# A minibinder interface with a bacterial PIN domain-containing protein

Exposed aromatic rings, small polar groups and flexible charged side chains lie close together at this site on a bacterial PIN domain-containing protein. A binder has to cover the nonpolar surface while compensating any polar groups that it takes out of water. The 79-residue minibinder examined here meets the site mainly through its β-strands. All structures and binding effects described below are computed by a predictive model, and none is measured experimentally.

Target sequence: MRVMLDTNIFISVIFFPSIQTRAFIKKLTDGHQIVACDYVIEELRLVTERKFPAKRKFLDRFFMELPLELVYTPKTLDIDEFPAMRDAKDLPILVTAILESVDVFVTGDKDFLVLDIDMPDIVTMAEFSEKY

Starting binder sequence: QPPVNIEKEDENGGFIVQFGFDEEDEEPYAAVQLEDKYGQSEFYGLTFKSLEESEEHRKLVESMNTIEEARKWAKENEN

The predicted pose of the binder on its target:
Amino acid sequence: MRVMLDTNIFISVIFFPSIQTRAFIKKLTDGHQIVACDYVIEELRLVTERKFPAKRKFLDRFFMELPLELVYTPKTLDIDEFPAMRDAKDLPILVTAILESVDVFVTGDKDFLVLDIDMPDIVTMAEFSEKY
Amino acid sequence: QPPVNIEKEDENGGFIVQFGFDEEDEEPYAAVQLEDKYGQSEFYGLTFKSLEESEEHRKLVESMNTIEEARKWAKENEN
């Protein structure tokens, strides 16, 4: 399955490895394709430079060692065709996930998890590990 | 020297604080992730003047039990 991760999931997996995050990554790599949009990659780089400069080498290593599919956020958004979001910063990520027809979107953010949409399947890291 | 993680939860959420050493800038650091009960994350980065100062903060964080204690500490000490 094509599995898209939001920024906070990448931060958890790369910078705060645990038994849970390692199991999640192992499950992803054993039968799924990690998808990242350019909006998320840029946000991750900015957070790393601003908050976690000591972690830059772990970020670089993660992306060198783990194959991922890079997708691109549309330059213009026709918001009338997409679900409303409380935070406008969430819309580019959601739109990209829908337009790229990803199978699963992994997030901890309740704003995504409450959406009533058929595809992608929007789940937490724990739900992904249980369901897939 | 491997990083040291402190992870705790309460009814309002959880936190993880990682203490480590930045070899490029040659300074101790703490990396902080908070996650509230709604799944909203906050991130903080701290640097310390010495390993001794970092150890004092690690002991303080080990004594904490709530996400609010960790948030207050992180905001007061963020770079």

Substitutions are always in the binder. Each mutant is made from and compared with the current lead, initially the starting design.

## The aromatic patch and its charged rim

Y29F, in strand 3, leaves predicted affinity about the same and is not kept. The tyrosine rests against target A54 and K55, whereas phenylalanine retains only A54. Elsewhere, binder Y38 gains contact with target K110. The hydroxyl at position 29 appears dispensable.

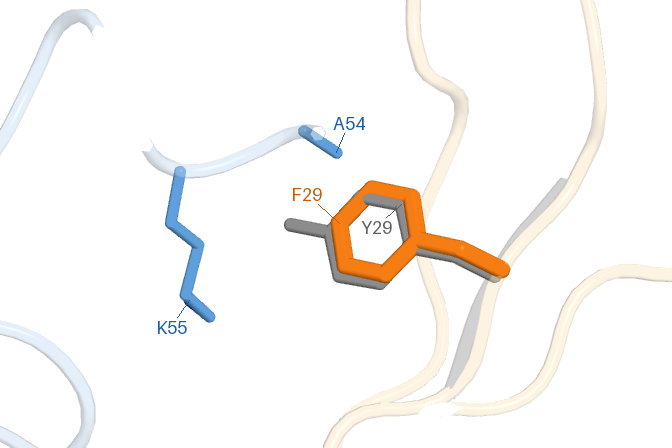
Y29F is shown beside target A54 and K55, with the old side chain gray, the new one orange and target residues blue. Here and below, any dashes link polar atoms that lie close in one sampled model; the text follows the consensus of the predictions, so the two can differ.

G39A/Y44M/E78D is predicted to bind far worse. In the current lead, G39 and Y44 of strand 4 only graze the target, at G108–K110 and F52 respectively, while loop residue E78 forms a salt bridge with target K51. The mutant cannot be placed reliably on the target. Crowding from the added methyl or the shorter reach of aspartate could contribute, but their effects cannot be separated.

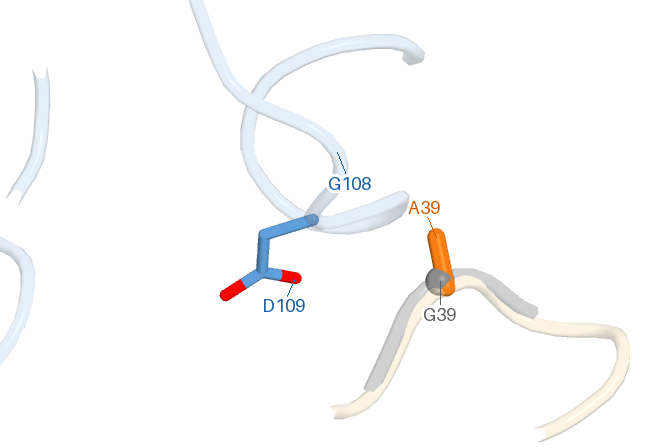
G39A is shown near target G108 and D109, with the mutant laid onto the earlier design's pose.

Y38D makes no appreciable difference in silico and is set aside. This loop tyrosine only brushes target G108, D109 and K110. Aspartate stays marginal and forms no salt bridge with K110, which suggests that a nearby opposite charge is not enough on its own.

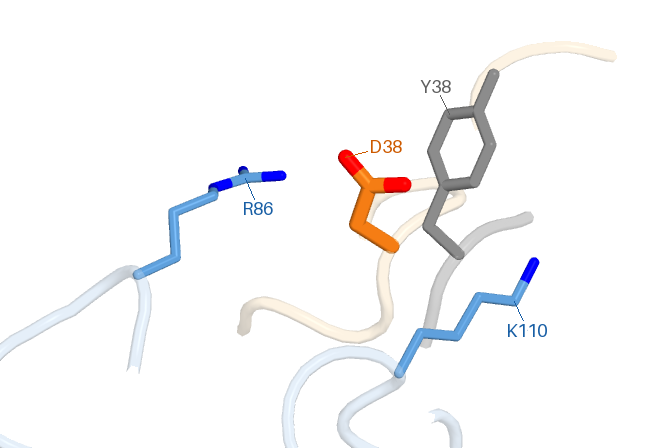
Y38D is shown with target R86 and K110.

The predicted effect of E24M/A31Y/F43S is strongly negative. Beforehand, binder loop residue E24 pairs with target R56, A31 in strand 3 sits against target F16 and F52, and F43 in strand 4 covers target N8, I11 and F52. No dependable complex emerges for the mutant. It loses a charge, adds bulk against the aromatic patch and removes a large packing group, any of which might be responsible.

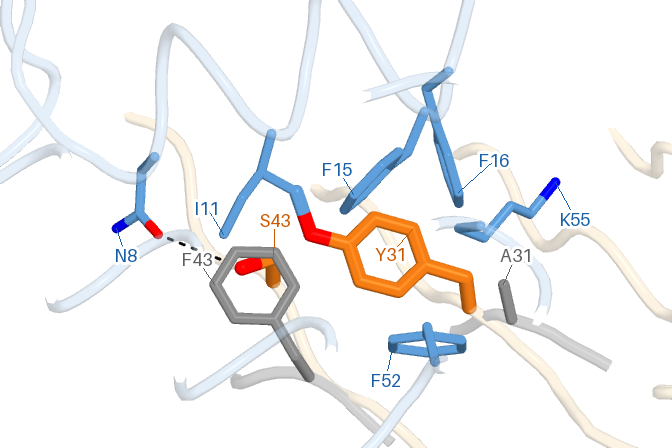
A31Y and F43S are shown with target N8, I11, F15, F16, F52 and K55.

Y29H/Q33V/E78F is a much poorer predicted binder, and its placement is uncertain. The substitutions alter the ring lying against target A54 and K55, remove the strand 3 amide that hydrogen-bonds to target S12 and rests on F16, and eliminate the acid facing target K51. Valine and phenylalanine cannot make those polar interactions, though no single change can be blamed.

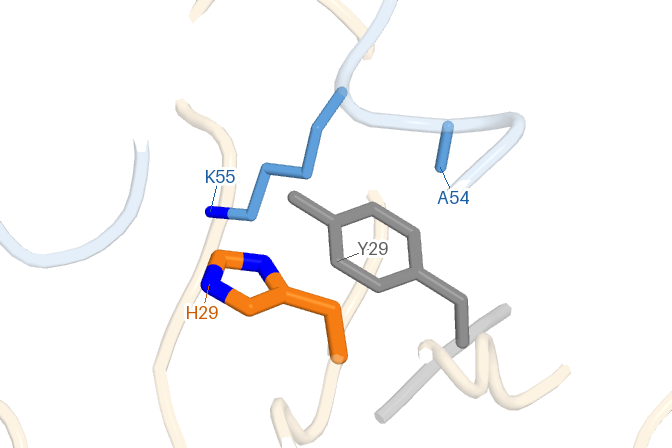
Y29H is shown beside target A54 and K55.

E78N alone underperforms in silico. Asparagine is shorter than glutamate and neutral, so it cannot maintain the salt bridge to target K51, and the binding mode becomes unreliable. The result suggests that a long acidic side chain matters here, consistent with the combined mutants carrying aspartate or phenylalanine.

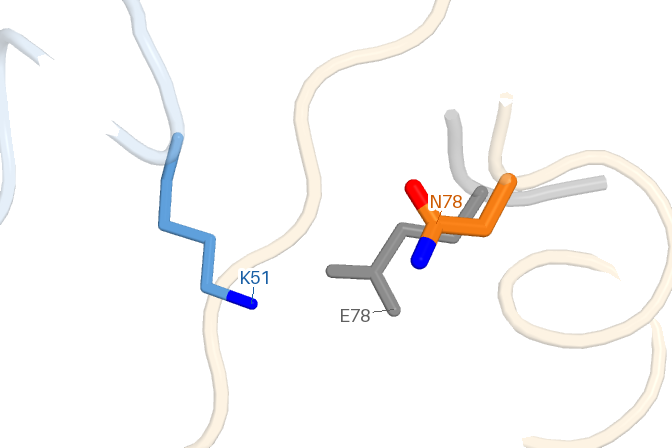
E78N is shown with target K51.

With Q18E, in strand 2, predicted affinity is much higher, and this mutant becomes the current lead. Glutamine hydrogen-bonds to target K55 and the backbone of F15, and lies against F16. Glutamate exchanges these contacts for a salt bridge with K55. The side chains are nearly the same size, so charge complementarity is the likely source of the gain.

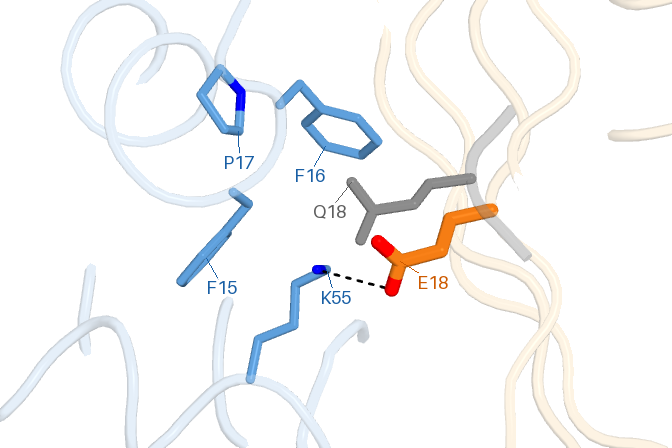
Q18E is shown with target F15, F16, P17 and K55.

A31W is predicted to bind far worse than the new lead. The alanine methyl fits against target F16 and F52, whereas the tryptophan mutant has no well-defined docking position. Although an aromatic partner can suit phenylalanine rings, the sheet probably lies too close here to accommodate an indole. The earlier mutant containing A31Y fits that reading.

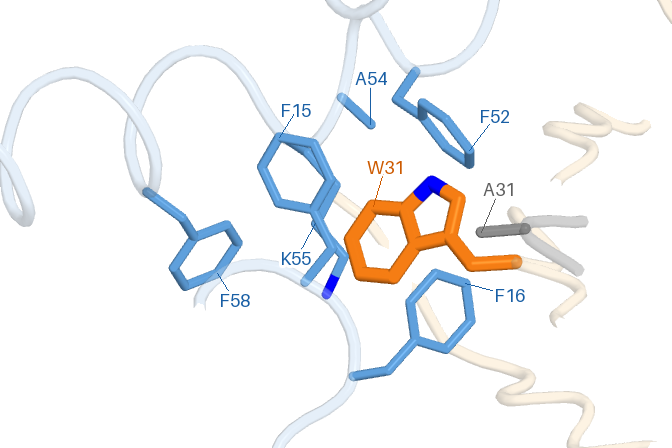
A31W is shown among target F15, F16, F52, A54, K55 and F58.

## Strand 4 and the target helix around N8

S41L outperforms the current lead by a wide margin in silico and is carried forward with Q18E. Serine scarcely reaches target N8 and S12. Leucine packs against target N8 and G108, and its backbone hydrogen-bonds to the backbone of G108. The larger nonpolar side chain plausibly fills unused space and settles the strand where the main chains can pair.

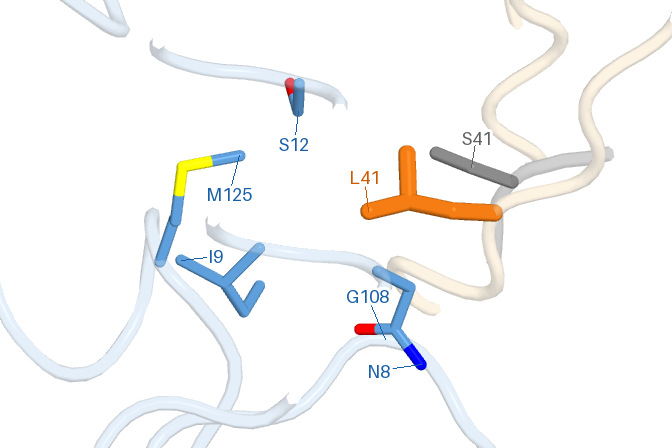
S41L is shown with target N8, I9, S12, G108 and M125.

Predicted affinity is lower for F43Y. In the current lead, phenylalanine contacts target N8, I11, S12, F16 and F52, and its backbone hydrogen-bonds to target K51. Tyrosine keeps most of this and adds hydrogen bonding to the target backbone at N8 and S12. The contacts alone do not explain the decline, although burying a hydroxyl in a tight space may cost more than the new bonds return.

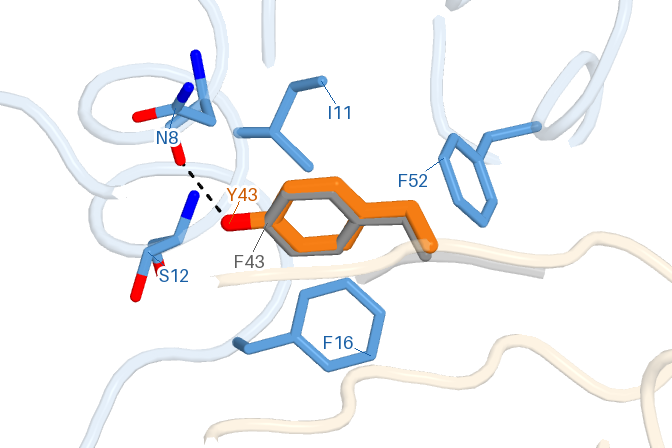
F43Y is shown with target N8, I11, S12, F16 and F52.

## Polar contacts along target S12 to Q20

N5R/E35Q/E42D is a better predicted binder and becomes the current lead. In strand 1, N5 has no persistent target contact, while the longer arginine hydrogen-bonds to the backbone of target P17. In strand 3, Q35 turns a glancing contact with target Q20 into a hydrogen bond. Position 42 makes no lasting contact with either acid, and binder Q40 gains a hydrogen bond to the backbone of target K110. The added polar contacts may explain the improvement, but credit belongs to the set.

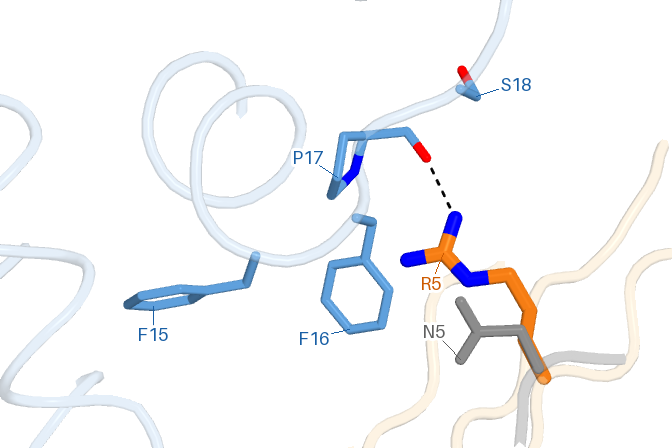
N5R is shown with target F15, F16, P17 and S18.

Q33D has a negative predicted effect. Aspartate still touches target F16 but loses glutamine's hydrogen bond to target S12, probably because it is shorter and cannot act as a donor. Strand 4 also changes: binder Q40 loses its bond to target K110, and binder L41 gives up its packing and backbone bond with target G108 while gaining contact with I9. Binder Q33 may therefore help to position the neighbouring strand.

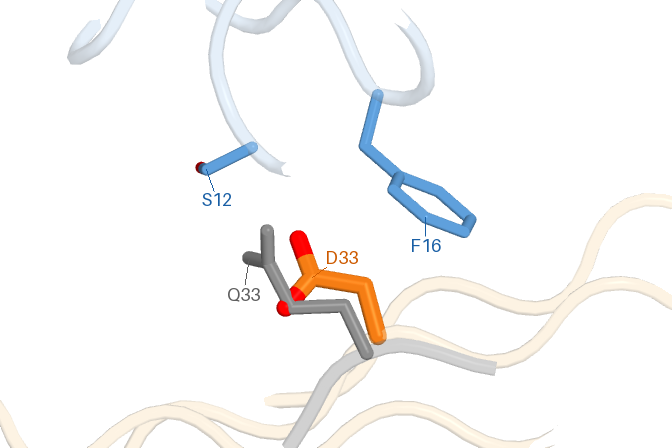
Q33D is shown with target S12 and F16.

## The sheet over target F16 and F52

F43Q is predicted to bind about as well as the current lead, which retains phenylalanine. Glutamine loses packing against target S12, F16 and F52, but keeps N8, I11 and the backbone-mediated bond to K51. It also hydrogen-bonds to the backbone of target N8, while binder Q33 gains packing against target S12. An aromatic ring thus seems optional, and a flexible amide may satisfy its polar group more easily than a rigid tyrosine does.

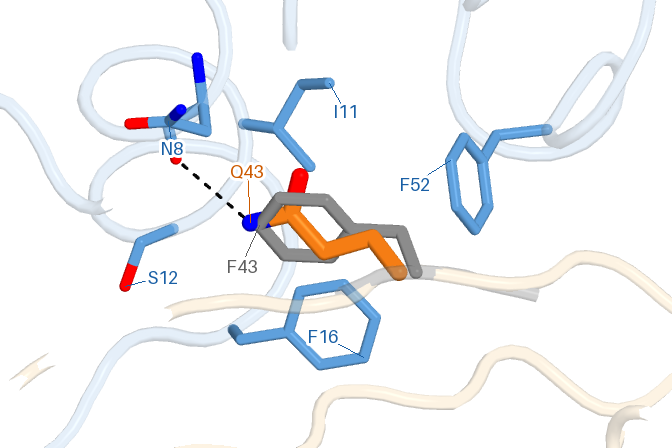
F43Q is shown with target N8, I11, S12, F16 and F52.

R5Q/Y38F/F43D underperforms in silico. Binder Q5 loses the hydrogen bond to target P17, and position 38 only skims target L113 and T124 with either ring. Binder D43 keeps its backbone bond to target K51 but packs against only I11 and F52. The links from binder Q35 to target Q20 and from binder E78 to target K51 also disappear. A carboxylate in largely nonpolar surroundings is a plausible liability, though this mutant does not isolate it.

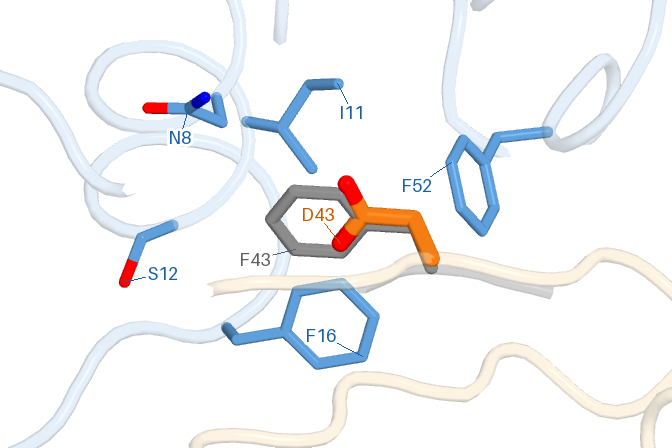
F43D is shown with target N8, I11, S12, F16 and F52.

R5A/E18K/D22N is a poorer predicted binder. Alanine forfeits the bond to target P17, while position 22 in strand 2 stays against target A54. Binder K18 contacts target F16 and hydrogen-bonds to the F15 backbone, but it replaces the salt bridge with a positive charge close to target K55. Repulsion would agree with the Q18E result, although the other substitutions may share the cost.

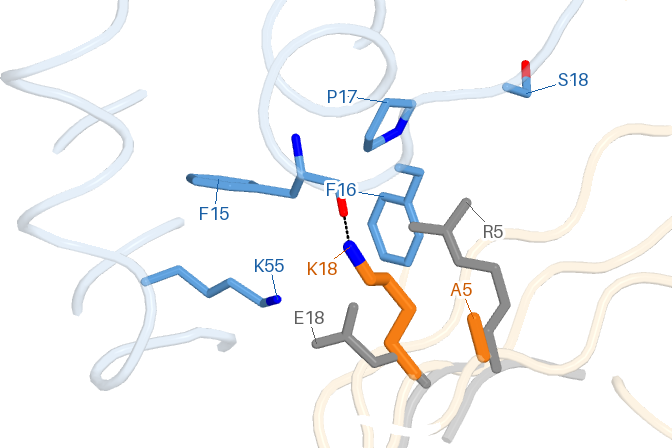
E18K and R5A are shown with target F15, F16, P17, S18 and K55.

For A31G, predicted affinity is essentially unchanged, and alanine stays. Without the methyl, contact with target F16 and F52 becomes faint. Taken with the tryptophan and tyrosine mutants, this suggests that leaving room for the target's rings matters more than the packing that alanine provides.

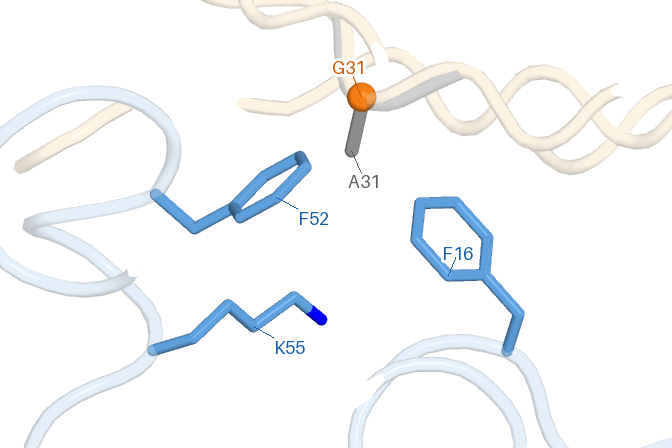
A31G is shown with target F16, F52 and K55.

## The complete interface

The best design in the series carries N5R/Q18E/E35Q/S41L/E42D. It is predicted to bind far better than the starting design, and its interface is modelled with confidence.

Final binder sequence: QPPVRIEKEDENGGFIVEFGFDEEDEEPYAAVQLQDKYGQLDFYGLTFKSLEESEEHRKLVESMNTIEEARKWAKENEN

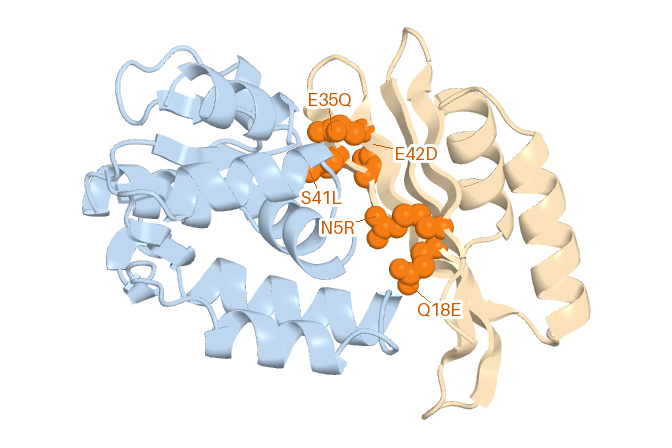
The final complex is shown with the target pale blue, the binder pale orange and side chains that differ from the start as orange spheres.

The predictions favor a sheet lying close over target F16 and F52, with binder I16 against F16 and a small residue, alanine or glycine, at position 31. They favor leucine at 41, against target N8 and G108, and glutamine at 33, within reach of target S12. Position 43 accepts phenylalanine or glutamine.

Around this centre, the models prefer glutamates at binder positions 18 and 78, opposite target K55 and K51. Binder E24 similarly pairs with target R56, and binder R5 and Q35 hydrogen-bond to target P17 and Q20, although these residues are never varied alone. The changes to avoid, according to the predictions, are bulk at 31, tyrosine at 43, aspartate at 33 and loss of the acid at 78. On the weaker evidence of combined substitutions, the same applies to a positive charge at 18 and a negative charge at 43.